# Exploring an antibody interface with a Variovorax DUF1488 protein

The target is a DUF1488 domain-containing protein from the bacterium Variovorax, and the sequence here may be just one domain of it. The site spans its N-terminal segment, neighboring strands and a loop, mixing hydrophobic and charged side chains.

Target sequence: MFSEAIHCRDTETVRFAIYPDGFDGPRIIARISDDALHQIFAAPRDDASLAAACQAHFSRIEAKALERHHAAPQTAVLLDTVDFCTEAVAEMSVA

Starting antibody Fv: VH: EVQLVQSGAEVKKPGASVKVSCKASGYTFTSHGIHWVRQAPGQGLEWIGGILPSTGNAFYRRKFQGRVTMTADTSTSTVYMELSSLRSEDTAVYYCARVGQIKFPLHGPFDYWGQGTLVTVSS VL: DVQVTQSPSSLSASVGDRVTITCRSSQSLVDNDGNNDLSWYLHKPGKAPQLLIYDASNRASGVPDRFSGSGSGTDFTLTISSLQPEDFATYYCLQEYILPRTFGQGTKVEIK

Here is the predicted structure of the unmutated complex.
Amino acid sequence: MFSEAIHCRDTETVRFAIYPDGFDGPRIIARISDDALHQIFAAPRDDASLAAACQAHFSRIEAKALERHHAAPQTAVLLDTVDFCTEAVAEMSVA
Amino acid sequence: EVQLVQSGAEVKKPGASVKVSCKASGYTFTSHGIHWVRQAPGQGLEWIGGILPSTGNAFYRRKFQGRVTMTADTSTSTVYMELSSLRSEDTAVYYCARVGQIKFPLHGPFDYWGQGTLVTVSS
Amino acid sequence: DVQVTQSPSSLSASVGDRVTITCRSSQSLVDNDGNNDLSWYLHKPGKAPQLLIYDASNRASGVPDRFSGSGSGTDFTLTISSLQPEDFATYYCLQEYILPRTFGQGTKVEIK
């Protein structure tokens, strides 16, 4: 799967594309917040570092974006820190 | 100073193959897709396909599927397009073009173009 | 495949004239981010094509402001407000909404 990540300073997000049905199918534009990239994926806040972090962690970011898109195909996909915190909460469970 | 420099003109016989190179400079080679477009004499522009150099993944217009191969060599910042089983109607000027990052590295307008390579197929 | 049809196929004009070229797509080119995935190119014989307009209405870097693009959905227009000697060329629109990428057939702008 190709990674197409472009930082957008105006929205403080990195835009990327997912192709749920392959490259011959519709291109779905999704975003991840700068905050999520910084807090979850340890990216410095400059444009290049944020885009690079999205590319470096793309399998996990893409999987979450596809999950969100599948659940609500007509809703814009904007990933934020909360989209990655449910896994951490599950790991912190006590008996 | 983005530049795409293509290999020189070629004369081929029907049934042969041609391999055209496109050497990129002035930018991070792996951050942009490279597509190929041709123009036959008296005709308009026709998209052939493209490649993402970072992964080597390529995609082709259906009419060229099975006859065209695109490859990238990141060590020389060069993309190649090979067209096999040449026919007289493959006579054209072949251009490589870079996808701009105005929108997305793989999808977007062609912001820089190579100078073109004339491929002539005649018996 | 998405078809893109330009009009006219050719035109004759004088320096200083306003020129309009239209491009019609067989389907909407609006992506899920609201952008129109259509670009315009200038092409002279013996030279590489040159990007003029992307996303239907945005001028590429270094393109003079006499070039403008408009339209959305299926209907798009390239306008040259005051034609200059260097503008005599063939103009192409390109849809980049879905593969395969498809060009219009071209519009040749010739000196009167």
């Amino acid at each position: 799967m190709f990674s197409e990540a472009i930082h957008c300073r105006d929205t403080e997000t990195v835009r990327f594309a997912i192709y749920p049905d392959g490259f011959d199918g519709p291109r779905i534009i999704a975003r991840i917040s700068d905050d999520a990239l910084h807090q979850i994926f340890a990216a410095p806040r400059d444009d290049a570092s944020l885009a690079a972090a999205c590319q470096a962690h793309f399998s996990r970011i893409e999987a979450k974006a596809l999950e969100r898109h599948h659940a609500a195909p007509q809703t814009a996909v904007l990933l934020d820190t909360v989209d990655f915190c449910t896994e951490a909460v599950a790991e912190m469970s006590v008996a | 100073e983005v530049q795409l420099v293509q290999s020189g003109a070629e004369v081929k016989k029907p049934g042969a193959s041609v391999k055209v190179s496109c050497k990129a400079s002035g930018y991070t080679f792996t951050s942009h897709g490279i597509h190929w477009v041709r123009q036959a004499p008296g005709q308009g522009l026709e998209w052939i396909g493209g490649i993402l150099p970072s992964t080597g993944n390529a995609f082709y217009r259906r009419k060229f599927q099975g006859r065209v191969t695109m490859t990238a060599d990141t060590s020389t910042s060069t993309v190649y397009m090979e067209l096999s089983s040449l026919r007289s109607e493959d006579t054209a000027v072949y251009y490589c073009a870079r996808v701009g990052q105005i929108k997305f590295p793989l999808h977007g307008p062609f912001d820089y173009w190579g100078q073109g390579t004339l491929v002539t197929v005649s018996s | 495949d998405v078809q893109v049809t330009q009009s006219p196929s050719s035109l004759s004009a004088s320096v200083g004239d306003r020129v309009t070229i239209t491009c019609r797509s067989s389907q909407s080119l609006v992506d899920n981010d609201g952008n129109n995935d259509l670009s315009w190119y200038l092409h002279k014989p013996g030279k590489a094509p040159q990007l003029l307009i992307y996303d239907a209405s945005n001028r590429a870097s270094g393109v003079p402001d006499r070039f403008s693009g408009s339209g959305s959905g299926t209907d798009f227009t390239l306008t040259i407000s005051s034609l200059q000697p260097e503008d005599f060329a063939t103009y192409y629109c390109l849809q980049e909404y879905i593969l395969p990428r498809t060009f219009g057939q071209g519009t040749k702008v010739e000196i009167k």

All structures and binding effects described here come from calculation rather than experiment. Antibody residues carry H: or L: for the heavy or light chain and are numbered sequentially along each chain. Residues without a prefix belong to the target. Each variant is compared with the parent, the best design up to that point.

## 1. What does proline do in CDR-H3?

H:L106P replaces a leucine lying against Phe2, Glu4 and Phe23. The variant is predicted to bind worse, and the parent stays. No reliable pose emerges, but proline restricts the backbone and may distort this loop.

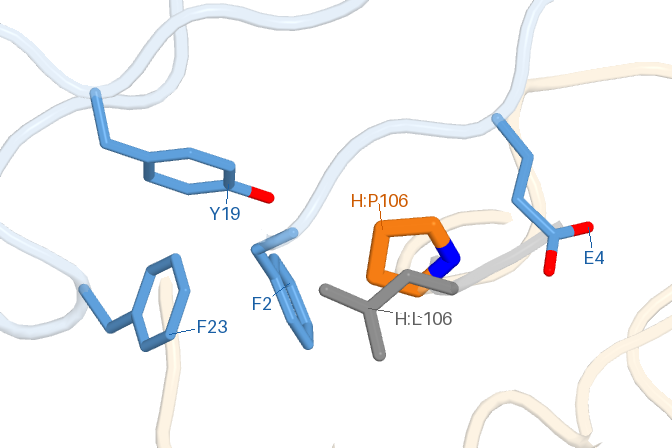
H:L106P near Phe2, Glu4 and Phe23, with the old side chain gray, the new one orange and target residues blue. Here and below, any dashes link polar atoms that lie close in one sampled model; a bond that most other predictions lack is treated as absent in the text.

## 2. How does an acid fare beside Phe2?

H:N57D gives a negative charge to a CDR-H2 position whose asparagine touches Phe2. The modelled interaction is essentially unchanged, so the parent is kept. The aspartate only grazes Met1 and Phe2, suggesting that the original contact contributes little.

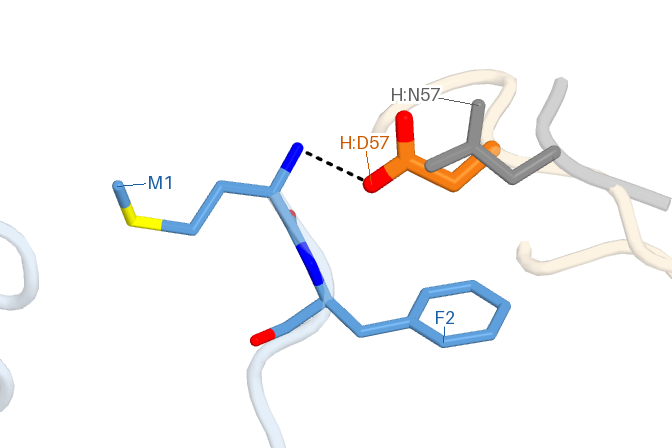
H:N57D beside Met1 and Phe2.

## 3. Can glutamate stand in for H:Leu106?

H:L106E puts an acid where leucine meets Phe2, Glu4 and Phe23. The calculation has no clear preference, and leucine stays. Glutamate hydrogen-bonds to Ser3, while L:Ile98 gains contact with Pro26 and L:Asp31 loses Ile29. These gains and losses may roughly cancel.

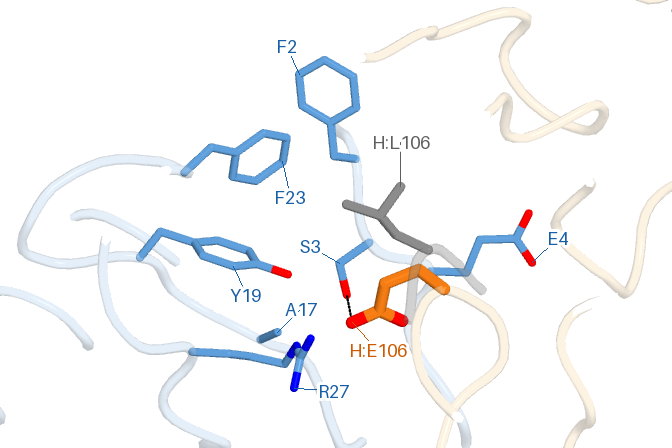
H:L106E with Phe2, Ser3, Glu4 and Phe23.

## 4. What happens when both chains change?

H:L52F/L:N32D alters a leucine with no consistent target contact and a CDR-L1 asparagine that touches Ile28 and Ile29, hydrogen-bonding to the latter's backbone. The pair is disfavored by the calculation and dropped. There is no dependable pose. Aspartate lacks asparagine's side-chain hydrogen-bond donor, which could matter, but either substitution may be responsible.

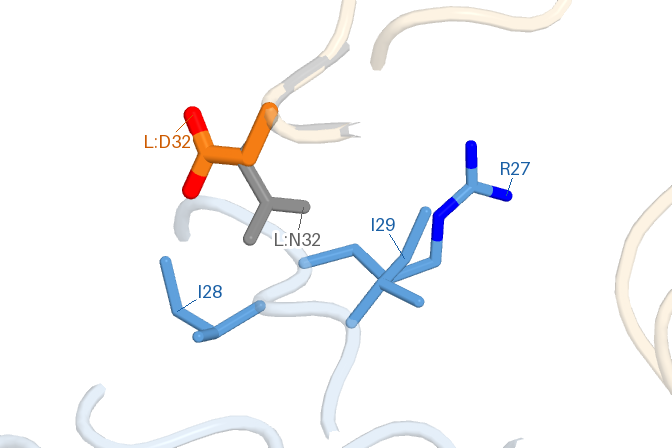
L:N32D overlaid on the parent's pose, near Arg27, Ile28 and Ile29.

## 5. Do histidine and lysine suit CDR-H3?

H:L106H/H:H107K replaces the leucine beside Phe2, Glu4 and Phe23, plus a histidine that hydrogen-bonds to Glu4 and Tyr19 and touches Arg27. The modelled interaction gets weaker, and neither substitution is kept. The variant cannot be placed with confidence. Losing the histidine's bonds while bringing lysine near Arg27 is a plausible cost, though the two substitutions cannot be separated.

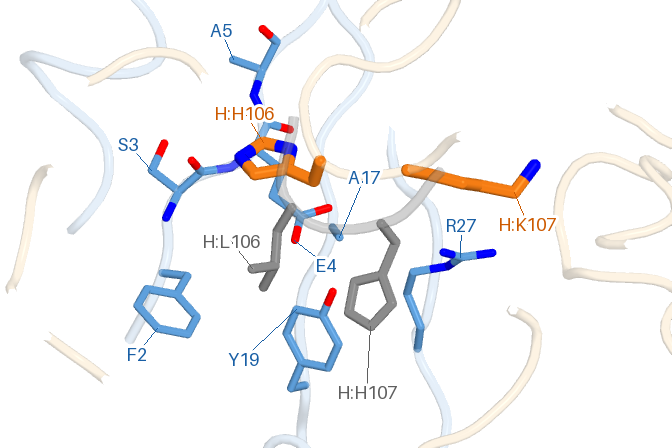
H:L106H/H:H107K overlaid on the parent's pose, with Phe2, Glu4, Tyr19 and Arg27.

## 6. What does a hydroxyl do to H:Phe104?

H:F104Y extends a ring surrounded by Glu4, Ile6, Arg15, Phe16, Arg27 and Ile29. This variant is predicted to bind worse and is set aside. Its pose is uncertain, but the hydroxyl may lack room or a hydrogen-bond partner.

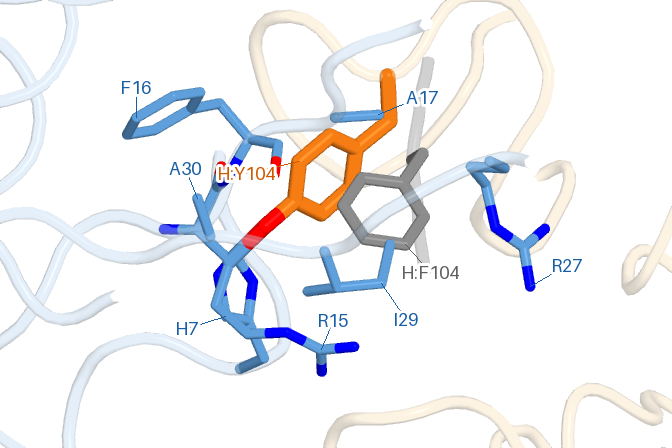
H:F104Y with Arg15, Phe16, Arg27 and Ile29.

## 7. How do two less polar side chains fare?

H:K103Y/L:N32L removes a lysine close to the similarly charged Arg27, along with the asparagine that contacts Ile28 and bonds to the Ile29 backbone. The calculation disfavors the pair, leaving the parent in place. No convincing pose results. Any relief of repulsion may be outweighed by the lost hydrogen bond or by tyrosine's bulk.

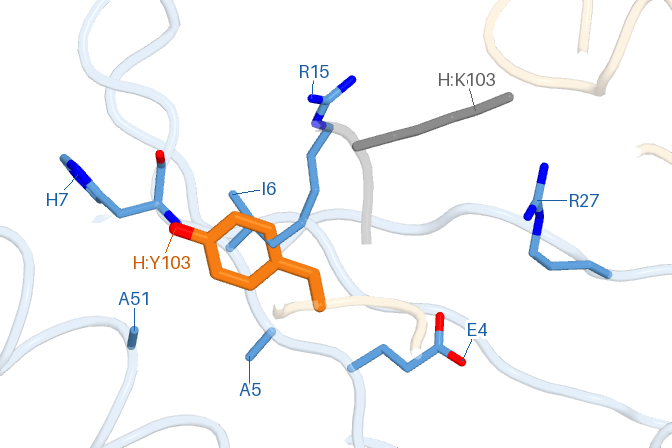
H:K103Y overlaid on the parent's pose, with Ile6, Arg15 and Arg27.

## 8. Does H:104 need an aromatic ring?

H:F104L substitutes a smaller hydrophobic residue for the phenylalanine among Glu4, Ile6, Arg15, Phe16, Arg27 and Ile29. The variant is predicted to bind better and becomes the parent.

Leucine keeps Glu4, Arg15 and Phe16. Nearby, H:Gln101 reaches Ile6, H:Pro105 reaches Ala5, and the H:Ile102 backbone hydrogen-bonds to Arg15. Meanwhile H:Leu106 loses Phe23, and L:Asp31 loses Ile29 and its Arg27 salt bridge. The smaller side chain probably lets CDR-H3 settle closer to the strands.

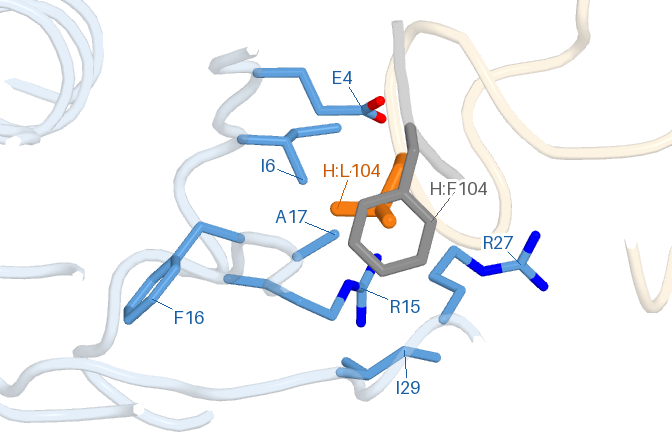
H:F104L among Glu4, Ile6, Arg15, Phe16, Arg27 and Ile29.

## 9. Can lysine take that place?

H:L104K introduces a positive charge where leucine touches Glu4, Arg15 and Phe16. The modelled interaction gets much weaker, so leucine remains. No trustworthy pose is found. Although Glu4 offers an opposite charge, burying lysine beside Arg15 is likely to be costly.

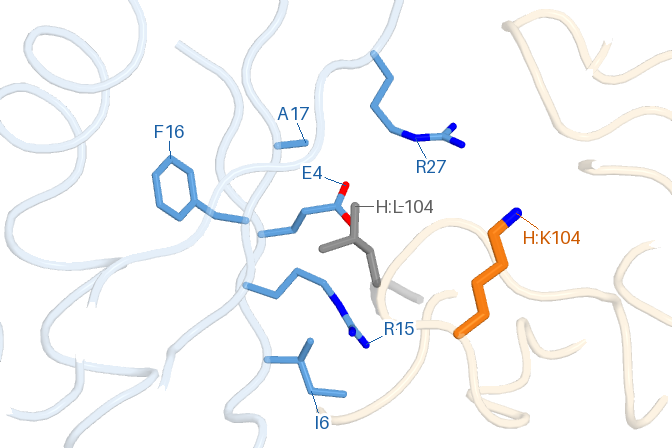
H:L104K overlaid on the parent's pose, near Glu4, Arg15 and Phe16.

## 10. What does a longer reach do at H:57?

H:N57R exchanges the asparagine against Phe2 for arginine. It is disfavored by the calculation and not retained. Arginine keeps Phe2 and hydrogen-bonds to the Met1 backbone, while H:Leu104 gains Arg27. These contacts do not explain the result.

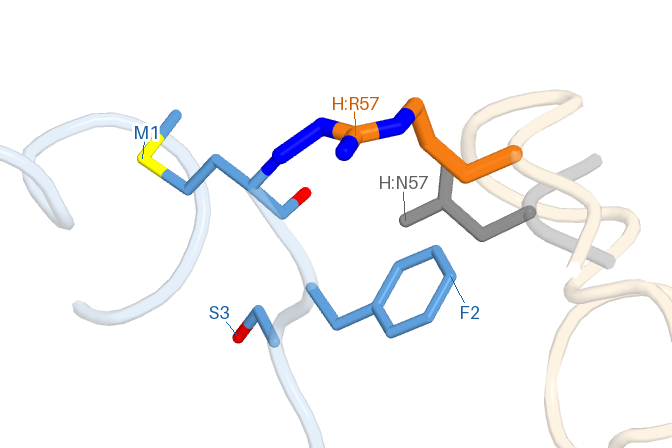
H:N57R beside Met1, Phe2 and Ser3.

## 11. Does a polar residue suit Phe23?

L:L99N replaces a CDR-L3 leucine resting against Phe23. The modelled interaction gets stronger, and this becomes the parent. Asparagine preserves the contact and adds a hydrogen bond to the Phe23 backbone, a likely source of the gain. Elsewhere, H:Phe59 gains contact with Phe2 and H:His107 with Glu4, although Arg27 loses its salt bridge to L:Asp37 and now lies near the positive L:Arg101.

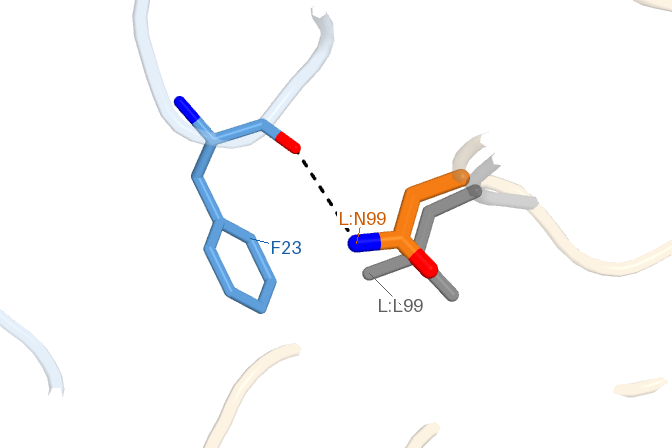
L:L99N beside Phe23.

## 12. How does lysine fare in the new parent?

H:L104K again replaces the leucine contacting Glu4, Arg15 and Phe16, now with L:Asn99 present. It is predicted to bind far worse and is discarded. The pose is again unresolved, and the light-chain substitution presumably does nothing to offset a buried charge.

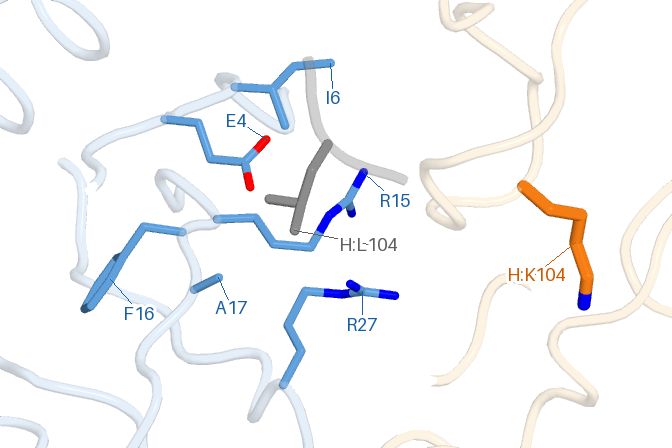
H:L104K overlaid on the parent's pose, with Glu4, Arg15, Phe16 and Arg27.

## 13. Can arginine serve at L:32?

L:N32R changes only the asparagine that lies along Ile28 and Ile29 and bonds to the Ile29 backbone. The calculation strongly disfavors it, so asparagine stays. Without a reliable pose the reason is tentative, but a long, charged side chain seems poorly suited to reproducing a short amide's backbone contact.

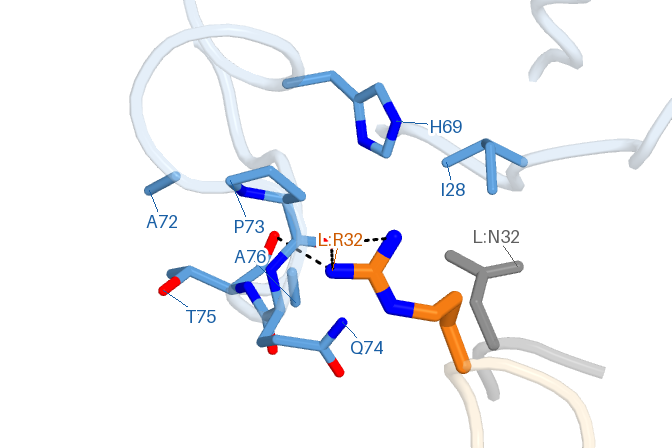
L:N32R with Ile28, His69, Pro73 and Gln74.

## 14. How does tyrosine compare with H:Leu104?

H:L104Y places a ring where leucine meets Glu4, Arg15 and Phe16. The modelled interaction becomes far weaker, and the parent stands. No clear pose emerges. As in trial 6, the combination of bulk and a polar tip probably fits poorly.

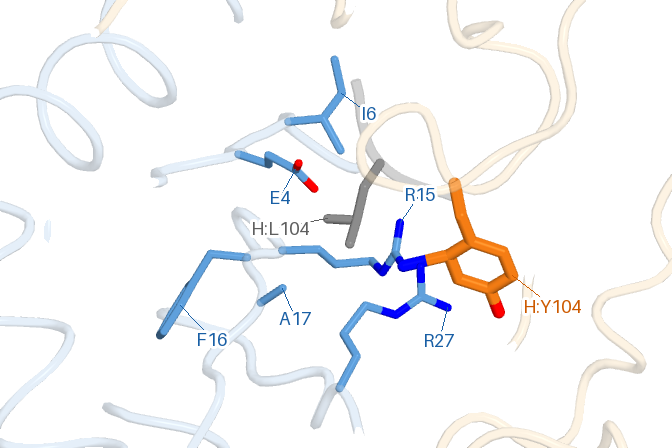
H:L104Y near Glu4, Arg15 and Phe16.

## 15. What do two tyrosines do near the target's N-terminus?

H:F59Y/H:L106Y changes a phenylalanine touching Phe2 and Phe23, and a leucine whose contact in this parent is a hydrogen bond from its backbone to Glu4. The pair is favored by the calculation, and both substitutions are carried forward.

Those contacts persist, and H:Tyr106 adds Phe2. H:Leu52 also reaches Phe2, H:Ser54 hydrogen-bonds to Gln55, and H:Leu104 touches Ile29. Asp24 loses its H:Arg62 salt bridge and L:Ile98 contact, while L:Arg101 no longer sits close to Arg27. Fuller packing around Phe2 may explain the gain, though this trial cannot credit either tyrosine alone.

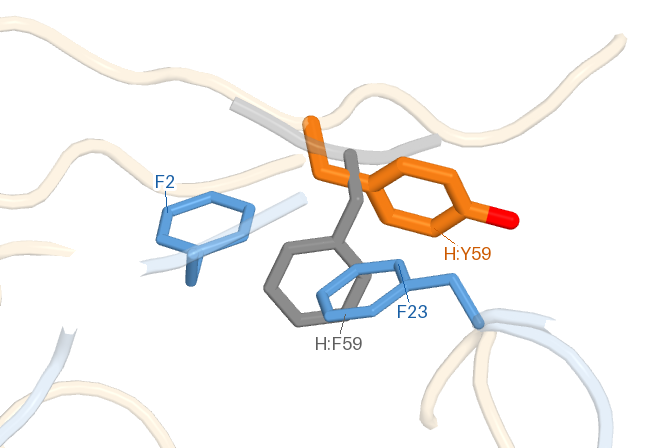
H:F59Y beside Phe2 and Phe23.

## 16. What does a smaller residue do at H:104?

H:L104S shortens the side chain now touching Glu4, Arg15, Phe16 and Ile29. The variant is predicted to bind much worse and is dropped. Its placement is uncertain, but small, polar serine probably leaves leucine's space unfilled.

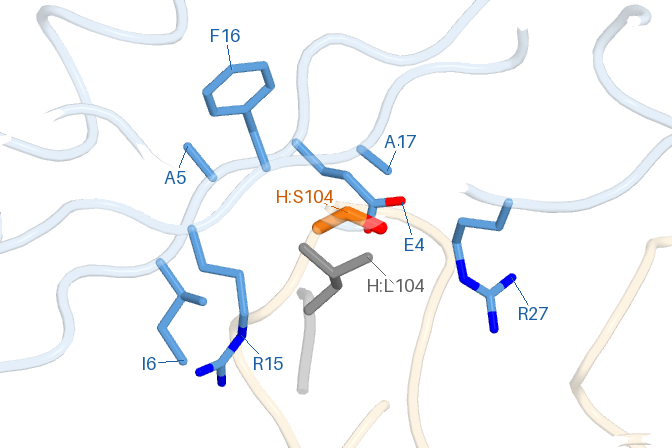
H:L104S overlaid on the parent's pose, near Glu4, Arg15 and Phe16.

## 17. Does the hydroxyl at H:59 matter?

H:Y59F removes the hydroxyl from the ring against Phe2 and Phe23, leaving H:Tyr106 in place. The modelled interaction weakens, so H:Tyr59 stays.

Phenylalanine retains only Phe23. The bond from H:Ser54 to Gln55 disappears, as do the contacts of H:Leu104 with Ile29 and L:Tyr97 with Pro26, although H:Tyr106 gains Phe23 and H:His107 gains packing against Tyr19. The hydroxyl has no modelled hydrogen bond to the target, so it may help indirectly by positioning the ring.

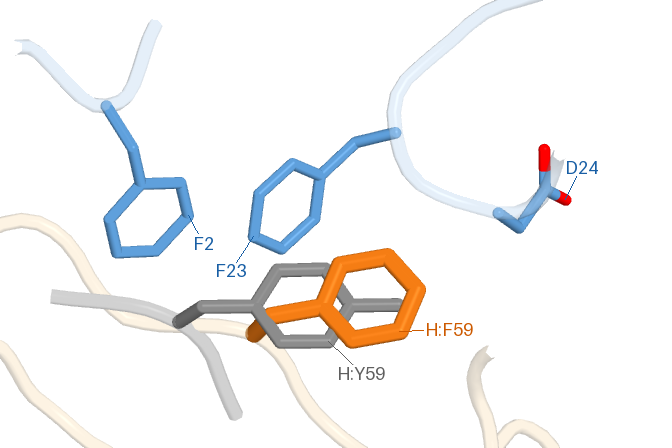
H:Y59F with Phe2, Phe23 and Asp24.

## 18. How do tryptophan and aspartate fare together?

H:L104W/L:N99D replaces the leucine among Glu4, Arg15, Phe16 and Ile29, and the asparagine bonded to the Phe23 backbone. The pair is heavily disfavored by the calculation and is not kept. The antibody adopts a different pose, with tryptophan against Tyr19 and Phe23 and aspartate just brushing Pro26. Excess bulk, the lost hydrogen bond or both could be responsible.

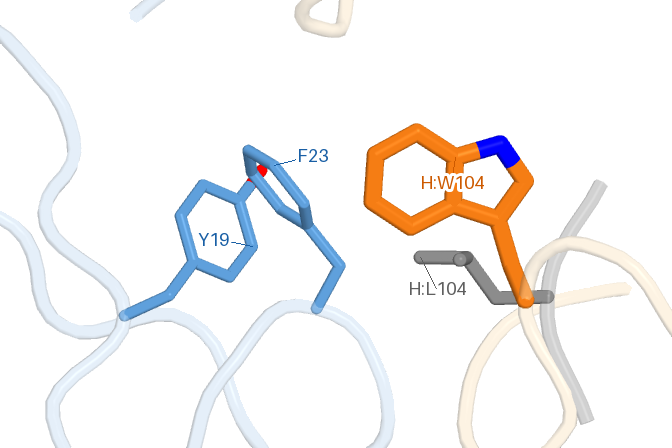
H:L104W near Tyr19 and Phe23, with the parent overlaid on the variant's pose.

## What this target wants from a binder

The best design in the series carries H:F59Y/H:F104L/H:L106Y/L:L99N. It is predicted to bind far better than the start, with moderate confidence in the modelled interface.

Final sequence: VH: EVQLVQSGAEVKKPGASVKVSCKASGYTFTSHGIHWVRQAPGQGLEWIGGILPSTGNAYYRRKFQGRVTMTADTSTSTVYMELSSLRSEDTAVYYCARVGQIKLPYHGPFDYWGQGTLVTVSS VL: DVQVTQSPSSLSASVGDRVTITCRSSQSLVDNDGNNDLSWYLHKPGKAPQLLIYDASNRASGVPDRFSGSGSGTDFTLTISSLQPEDFATYYCLQEYINPRTFGQGTKVEIK

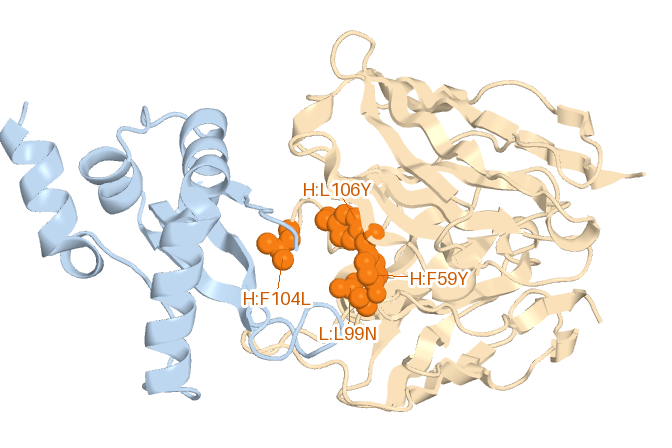
The final complex, with the target pale blue, the antibody pale orange and side chains that differ from the start as orange spheres.

CDR-H3 carries the center of the interface. At H:104, the predictions favor a medium-sized hydrophobic side chain against Glu4, Arg15, Phe16 and Ile29, with leucine ahead of phenylalanine. Neighboring backbone groups bond to Arg15 and Glu4, and H:His107 hydrogen-bonds to Glu4 and Tyr19.

Around Phe2 and Phe23, they favor tyrosines at H:59 and H:106, with the more direct evidence for H:59. On the light chain, they favor short amides that bond to the target's backbone: L:Asn32 at Ile29 and L:Asn99 at Phe23. L:Asp33 and L:Asp37 form salt bridges with Arg31 and Arg27, respectively, though no trial tests them.

The predictions argue against lysine, serine or tyrosine at H:104, proline at H:106, and arginine at L:32 or H:57. They appear to reward side chains that fit their surroundings more than those that simply add contacts.